Designing an antibody against a bacterial tetratricopeptide repeat protein

The target was a bacterial tetratricopeptide repeat protein, or possibly one domain of it. Its binding site was mostly helical, with a hydrophobic patch of leucines and a methionine, some polar side chains nearby, and a group of acidic residues.

The target sequence: MSEGEPLCQVGPCVSRTLGLLSHTMGNLDQAVKHFENALAFCRPAGFRPELAWTCCDYAETLRERDGEGDRAKAISLLDESLAISSELGMRP

The starting antibody Fv: VH: QVQLLESGGGLVQPGGSLRLSCAASGFTSNYDVSSWVRQAPGKGLEWVSGIYGDGESIYYADSVKGRFTISRDNSKNTLYLQMNSLRAEDTAVYYCARLTIDYFDDRITMYWGQGTLVTVSS VL: QSVLTQPPSASGTPGQRVTISCSGSSSNIGRNSVSWYQQLPGTAPKLLIYKNDERHSGVPDRFSGSKSGTSASLAISGLQSEDEADYYCSARDSSIKISVFGGGTKLTVL

Structure prediction before any mutation:
């Protein structure tokens, strides 16, 4: 573990990071799996900023993959992200 | 200031083995994608293998499956490529590459080593 | 031949806009992100573009990427002599389950 680095040491941080890396490398199905893992942690735990970030990143992956049901899910995720971001004063 | 330093290249006979290492220095996350990319003399680039920072997702080019093994040691910040049953067509410069993402601003950075030459010749 | 097809060469004069094409299929470019790499003579490659059109840090905005259907394009506006290099597209192919590079394009600046 590197000294001095905040927060990216916990499970949902790891899962979101792996999702972003998978998407950047073009493996969209793997990215979806990692983002689902991050959501499964963030929603019950109430990690509101991380939940909003994850929803936004996940929606971007789904729009690019554009499989059956992906557009509808991406819209739902973006709505969730915007709601959280507005509540917290974040800009998505 | 992440730097990637490859080592372990050299001359080897067909059927032989080599182990390449790529040591990373500098402060960085252990959650990344690390890859080996090779380039035969005068030829284009080829993805050889990659491994994600969780150690779970690994990929190989079909041309090396069963002969090459990628691994990483996160405690030493080092990537390895064990190359067995080497063939003349494995002759190439082997680069390591590391893709990282800043968690807070999603900025990606890709780092490359200088390459290490592997020559497979009788 | 490469799964992703690029012209083997391209050229332009300083100040011109040039484009380099990358042709693939529905199993790669058609469903997965495209990246572009630059390789100057005698050096390691470097990432220029990822996620189809996002510039890597430090890459000038005269470099741009785009994707349409099963094809991608790298455009370089305001061509400069230091842009003379080999350029590679890359995308994951879902049927063979690994990323592939195009065959490369040697750009000459006249």
């Amino acid at each position: 573990m590197s000294e001095g680095e905040p927060l990216c040491q916990v499970g949902p941080c790891v899962s979101r990071t792996l999702g972003l890396l998978s998407h950047t490398m073009g493996n969209l199905d793997q990215a979806v799996k990692h983002f689902e893992n991050a959501l499964a942690f963030c929603r019950p735990a109430g990690f509101r900023p991380e939940l909003a970030w994850t929803c936004c990143d996940y929606a971007e992956t789904l729009r690019e993959r554009d499989g059956e049901g992906d557009r509808a899910k991406a819209i739902s995720l973006l709505d969730e992200s915007l709601a959280i971001s507005s509540e917290l004063g974040m800009r998505p | 200031q992440v730097q990637l330093l490859e080592s372990g290249g050299g001359l080897v006979q067909p059927g032989g083995s080599l182990r390449l290492s790529c040591a990373a220095s500098g402060f960085t996350s252990n959650y990344d994608v690390s890859s080996w990319v090779r380039q035969a003399p005068g030829k284009g680039l080829e993805w050889v293998s990659g491994i994600y920072g969780d150690g779970e997702s690994i990929y190989y080019a079909d041309s090396v499956k069963g002969r090459f093994t990628i691994s990483r040691d996160n405690s030493k910040n080092t990537l390895y490529l064990q190359m067995n049953s080497l063939r003349a067509e494995d002759t190439a410069v082997y680069y390591c590459a590391r893709l990282t993402i800043d968690y807070f601003d999603d900025r990606i950075t890709m780092y490359w080593g200088q390459g290490t030459l592997v020559t497979v010749s009788s | 031949q490469s799964v992703l097809t690029q012209p083997p060469s391209a050229s332009g004069t300083p100040g011109q806009r040039v484009t380099i094409s990358c042709s693939g299929s529905s199993s790669n470019i058609g469903r997965n992100s495209v990246s572009w790499y630059q390789q100057l003579p005698g050096t390691a490659p470097k990432l220029l573009i990822y996620k189809n059109d996002e510039r890597h840090s430090g890459v000038p905005d005269r470099f741009s990427g785009s994707k349409s259907g099963t094809s991608a394009s790298l455009a370089i506006s305001g061509l400069q002599s230091e842009d003379e290099a080999d350029y590679y597209c890359s995308a994951r192919d879902s049927s063979i389950k690994i990323s592939v590079f195009g065959g490369g394009t040697k750009l000459t600046v006249l």

Numbering runs sequentially along each chain. Antibody residues are marked VH or VL, and unmarked residues belong to the target. All structures and binding changes here were predicted by a computational model, and none was measured. Each variant was made from, and compared with, the best design so far, called the parent.

The first variant changed T to V at position 28, N to M at 30 and L to Y at 99, all in VH. It ranked far lower, and the model could not place it reliably. The first two sites had no stable target contact, but VH L99 in CDR-H3 had nestled against L21, T24 and M25. Tyrosine may have been too bulky there.

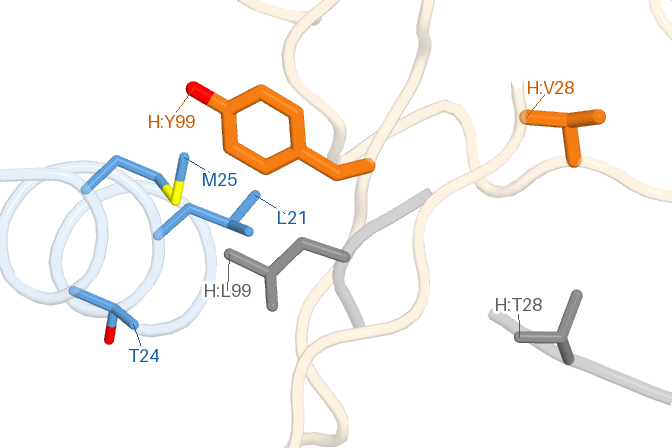
VH L99Y and T28V with target L21, T24 and M25, showing old side chains in gray, new ones in orange and target residues in blue. Only one of the repeated predictions is pictured each time, with dashes for its possible hydrogen bonds; the text follows the consensus of the predictions, so the two can differ.

Y to K at VH position 52, with Y to W at VL position 50, was predicted to impair binding severely. VH Y52 in CDR-H2 had covered L18, L21 and S22, while the framework residue VL Y50 touched T24. No dependable structure emerged to show which change mattered.

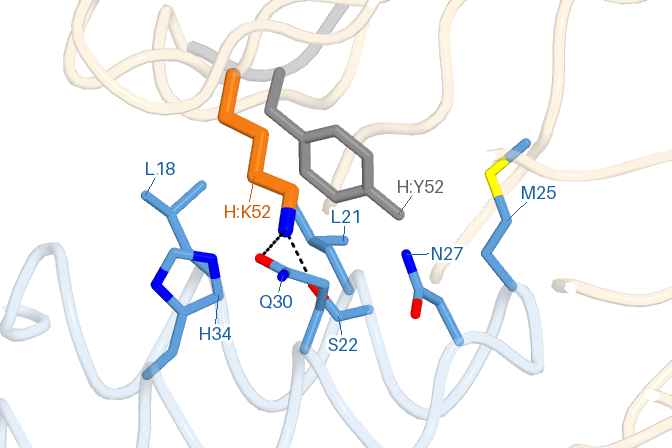
VH Y52K near target L18, L21 and S22.

Changing S to K at VL position 33 and R to G at VL position 92 made the antibody less likely to bind, by the model. The serine had hydrogen-bonded to E64 and the arginine had rested against N27. Lysine might in principle pair with E64, but the binding geometry was left uncertain.

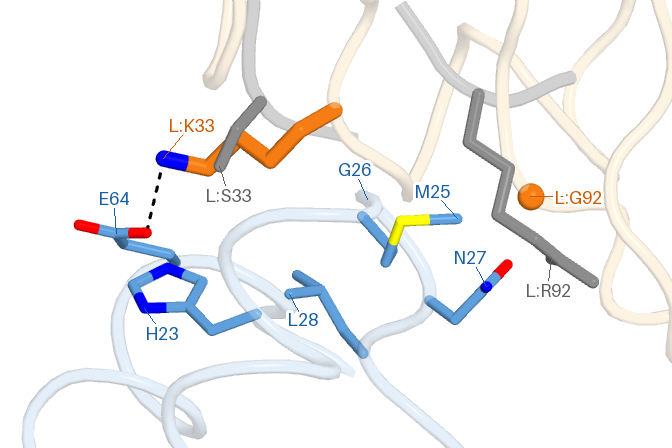
VL S33K and R92G with target N27 and E64.

Y to S at VH position 52, on its own, ranked far lower. The complex could not be modelled with confidence, but small serine plausibly gave up the ring's cover of L18 and L21 without supplying anything in return.

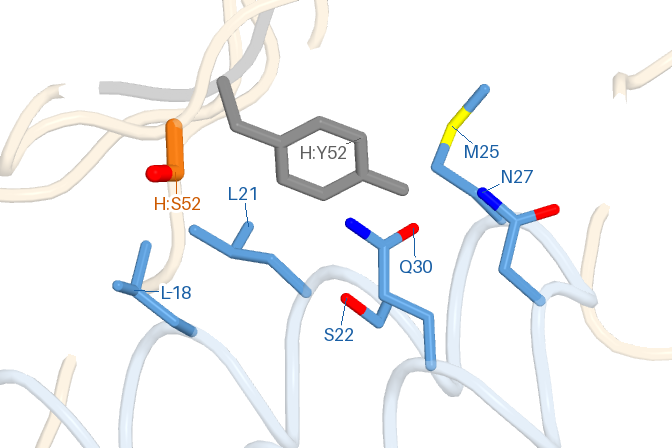
VH Y52S beside target L18, L21 and S22.

Next came Y to R at position 52, I to L at 101 and I to D at 108, all in VH, and predicted binding fell sharply. VH I101 had lain against L20 and L21, and VH I108 had grazed T24. Adding charges around a greasy patch may have been costly, though no reliable placement supported that reading.

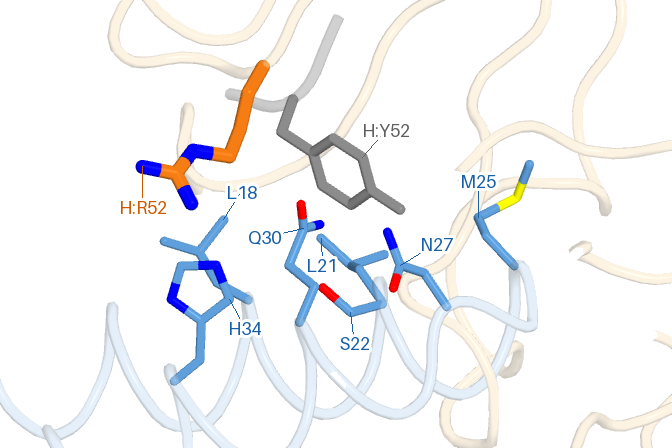
VH Y52R, overlaid on the parent's pose, near target L18, L21 and S22.

A variant with V to Y at position 33, Y to E at 52 and I to V at 101, all in VH, ranked higher and became the parent. VH E52 traded the tyrosine's leucine contacts for hydrogen bonds to S22, Q30 and H34. A carboxylate accepts such bonds well, which may explain why it fitted where lysine, arginine and serine had not. VH Y33 in CDR-H1 kept the valine's contact with M25 but not with L21, and VH V101 still met L20 and L21. The gain belonged to the mutations as a set.

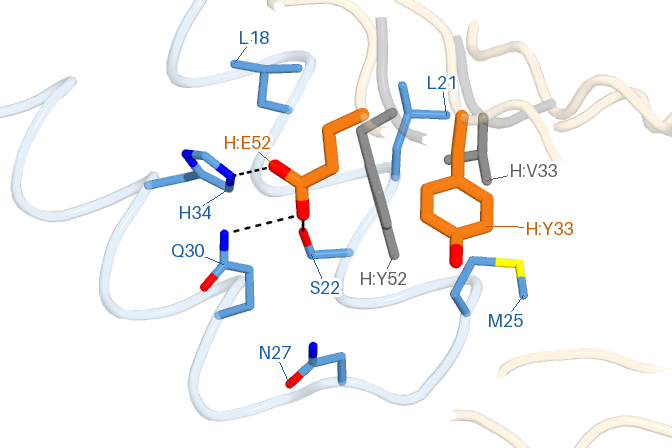
VH Y52E and V33Y with target S22, M25, Q30 and H34.

G to I at VH position 53, with S to I at VL position 33, was predicted to impair binding. Both old residues had only skimmed the target, whereas VH I53 pressed on L18 and VL I33 on H23 and E64. However, VH E52 lost Q30 and VH D54 lost L18, so the added bulk may have displaced useful neighbors.

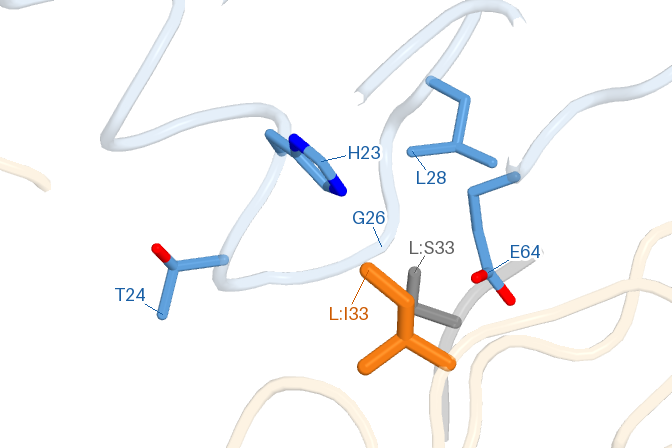
VL S33I near target H23 and E64.

The single mutation D to N at VH position 106 was predicted to improve binding and was carried forward. This CDR-H3 aspartate had formed a salt bridge with R16 but also sat close to the negative D57. Neutral asparagine hydrogen-bonded to both and touched L20. Relieving the repulsion was apparently worth more than the salt bridge.

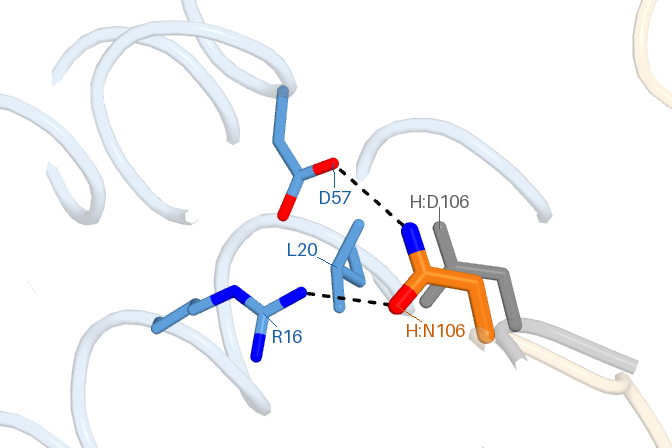
VH D106N with target R16, L20 and D57.

With Y to M at VH position 103 and N to M at VL position 32, the design ranked lower. VH M103 kept the contacts with C8 and C13 and the backbone hydrogen bond to R16. Lacking a ring and a hydroxyl, it lost W53 and the hydrogen bond to E50. VL M32 only brushed G26, where the asparagine had sat snugly, and the hydrogen bonds from VH E52 to Q30 and VL N52 to E64 also went.

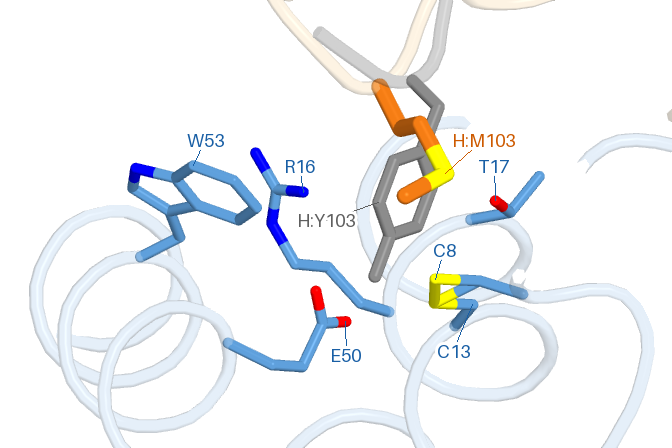
VH Y103M with target C8, C13, R16, E50 and W53.

Y to L at VH position 33, S to K at VH position 57 and N to A at VL position 52 left the antibody far less likely to bind, by the model. VH L33 retained M25 but lost L21. VH K57 lay against Q30 without the serine's hydrogen bond, VL A52 could not bond to E64, and VH E52 also let go of Q30. The combined loss of polar contacts was a plausible cause.

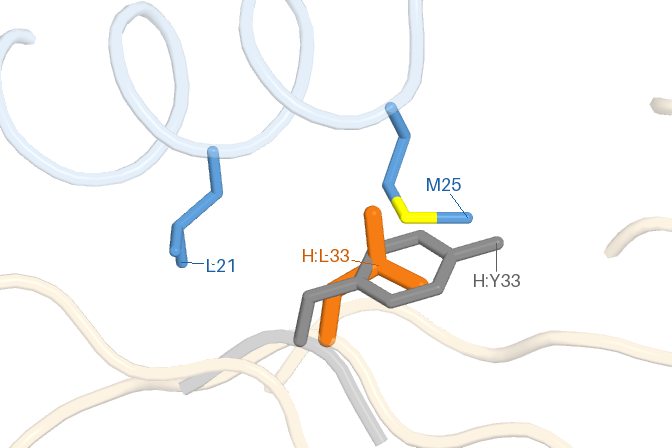
VH Y33L beside target L21 and M25.

N to K at VH position 106, paired with N to G at VL position 32, ranked higher, making this variant the parent. The lysine lay along L20 and formed salt bridges with D57 and E60, which probably outweighed its closeness to the positive R16. The progression from negative to neutral to positive suggested that the acids dominated this spot. VL G32 had only faint contact with G26, L28 and E64, and its share of the gain was not isolated.

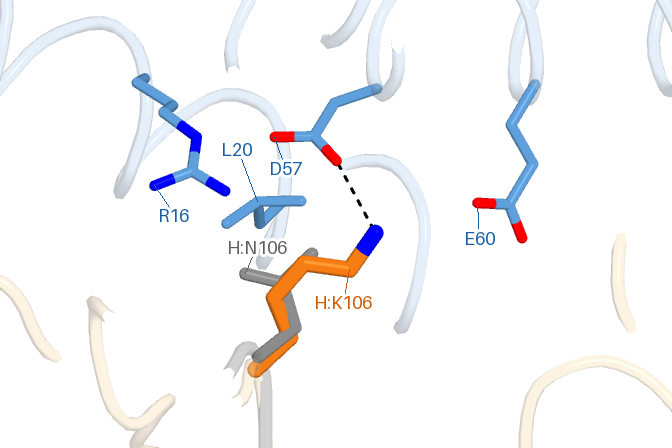
VH N106K with target R16, L20, D57 and E60.

Predicted binding was impaired by Y to D at VH position 33, Y to V at VH position 103 and Y to L at VL position 50. VH D33 left M25 for L21, putting a charge against a hydrophobic side chain. VH V103 kept the backbone bond to R16 but met P12 and T17 instead of C8, C13, E50 and W53. VL L50 still touched T24, although its neighbor VL K51 lost a salt bridge with E60.

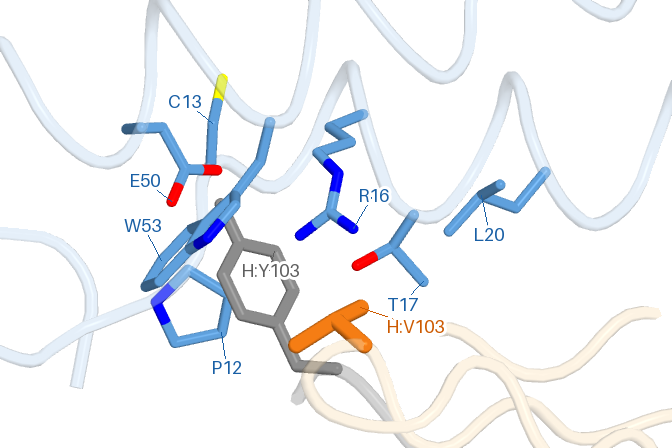
VH Y103V with target P12, R16, T17, E50 and W53.

Another variant combined G to F at VH position 53, F to L at VH position 104 and N to Y at VL position 52, and it ranked lower. VH F53 spread across V14, T17, L18 and L21. Meanwhile VH L104 lost the phenylalanine's contacts with P6 and W53, and VL Y52 leaned on E64 without the asparagine's hydrogen bond. The new hydrophobic contact evidently did not offset the other changes.

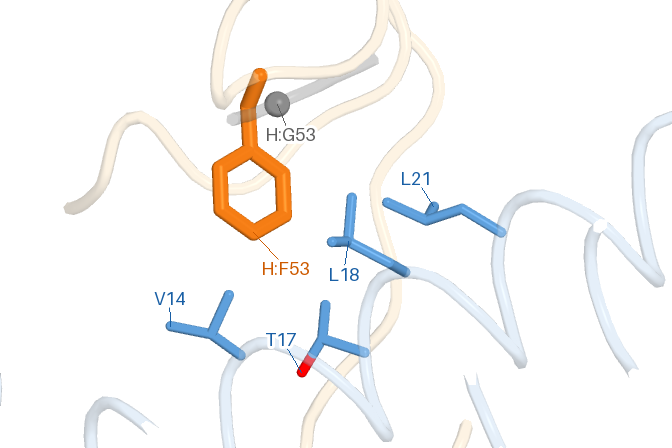
VH G53F against target V14, T17, L18 and L21.

Reverting Y to V at VH position 33, with nothing else changed, made binding less likely, by the model. Valine touched L21 rather than M25. VH Y59 switched its hydrogen bond from N27 to Q30, and VL S99 lost its bond to the M25 backbone. This isolated a benefit of the tyrosine, perhaps from seating M25 and the loop after it.

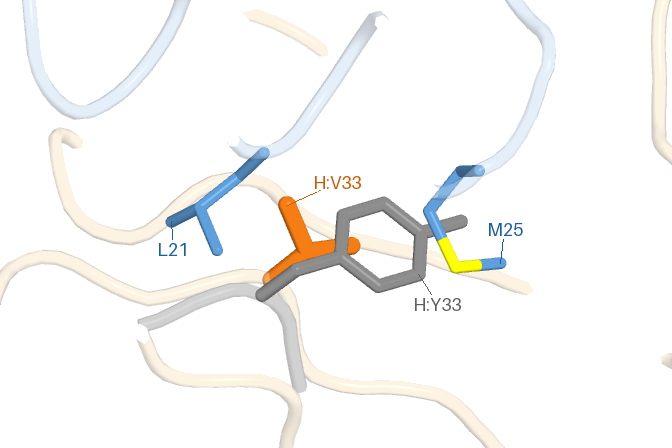
VH Y33V with target L21 and M25.

D to R at VH position 54, S to R at VH position 57 and R to E at VL position 92 were predicted to impair binding greatly. VH R54 left L18, while VH R57 gave up the hydrogen bond to Q30 and approached the target's like-charged K33. VL E92 hardly reached N27, where the arginine had contacted both it and G26. The whole antibody shifted, pulling VH Y33 and VH W47 off M25 and VH E52 off S22.

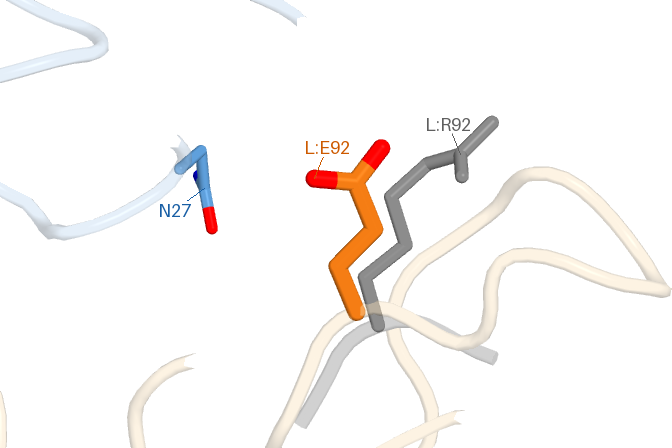
VL R92E near target N27, with the parent overlaid on the new pose.

The variant with L to I at VH position 99 and S to A at VL position 33 ranked lower. Isoleucine, which branches nearer the backbone, kept M25 but lost L21 and T24. Alanine lost the serine's hydrogen bonds to E64, and VL Y50 came away from T24. Either mutation could have been responsible.

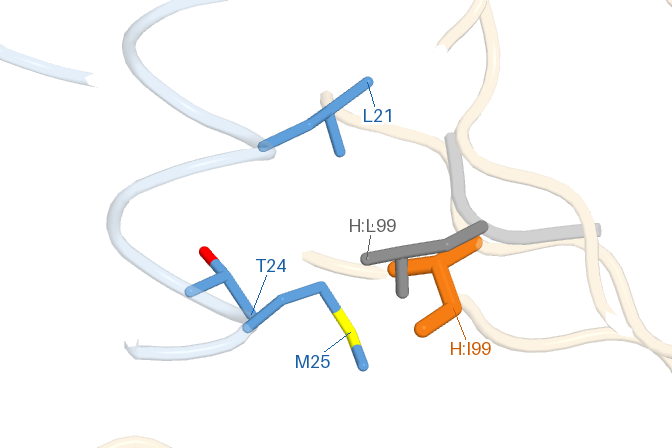
VH L99I with target L21, T24 and M25.

F to I at VH position 104 left predicted binding about the same, and the parent was kept. The phenylalanine had rested on P6 and W53, whereas isoleucine only grazed W53. Those contacts therefore seemed to contribute little.

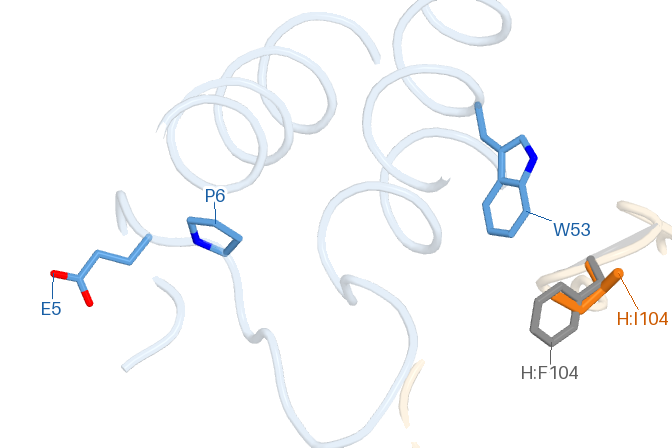
VH F104I near target P6 and W53.

The best design carried VH V33Y, Y52E, I101V and D106K, plus VL N32G. It ranked far higher than the starting antibody, and its interface was predicted with confidence.

Its sequence: VH: QVQLLESGGGLVQPGGSLRLSCAASGFTSNYDYSSWVRQAPGKGLEWVSGIEGDGESIYYADSVKGRFTISRDNSKNTLYLQMNSLRAEDTAVYYCARLTVDYFDKRITMYWGQGTLVTVSS VL: QSVLTQPPSASGTPGQRVTISCSGSSSNIGRGSVSWYQQLPGTAPKLLIYKNDERHSGVPDRFSGSKSGTSASLAISGLQSEDEADYYCSARDSSIKISVFGGGTKLTVL

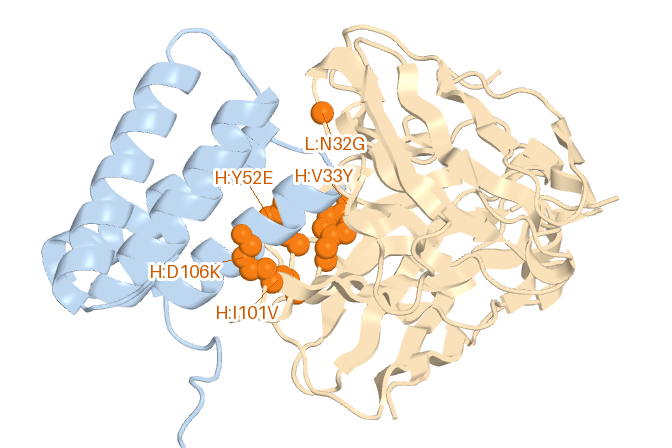
The final complex, with the target in pale blue, the antibody in pale orange and side chains that differ from the start as orange spheres.

Overall, the predictions favored a close hydrophobic fit over L20, L21, T24 and M25, provided by tyrosine at VH 33, leucine at VH 99 and a branched aliphatic residue at VH 101. They also favored keeping tyrosine at VH 103, with its ring against W53 and its hydrogen bond to E50, while VH 104 tolerated isoleucine. Around that core, the preferred partners were glutamate at VH 52 for S22, Q30 and H34, and lysine at VH 106 for D57 and E60. Small hydrogen-bonding residues were retained at VH 57 for Q30 and at VL 33 and VL 52 for E64.

The clearest things to avoid were an acid at VH 106, serine at VH 52 and a return to valine at VH 33. Positive charges in CDR-H2 and bulk at VH 53 also appeared only in lower-ranked variants, though always alongside other mutations. The model favored covering the hydrophobic patch while keeping the polar contacts around it intact.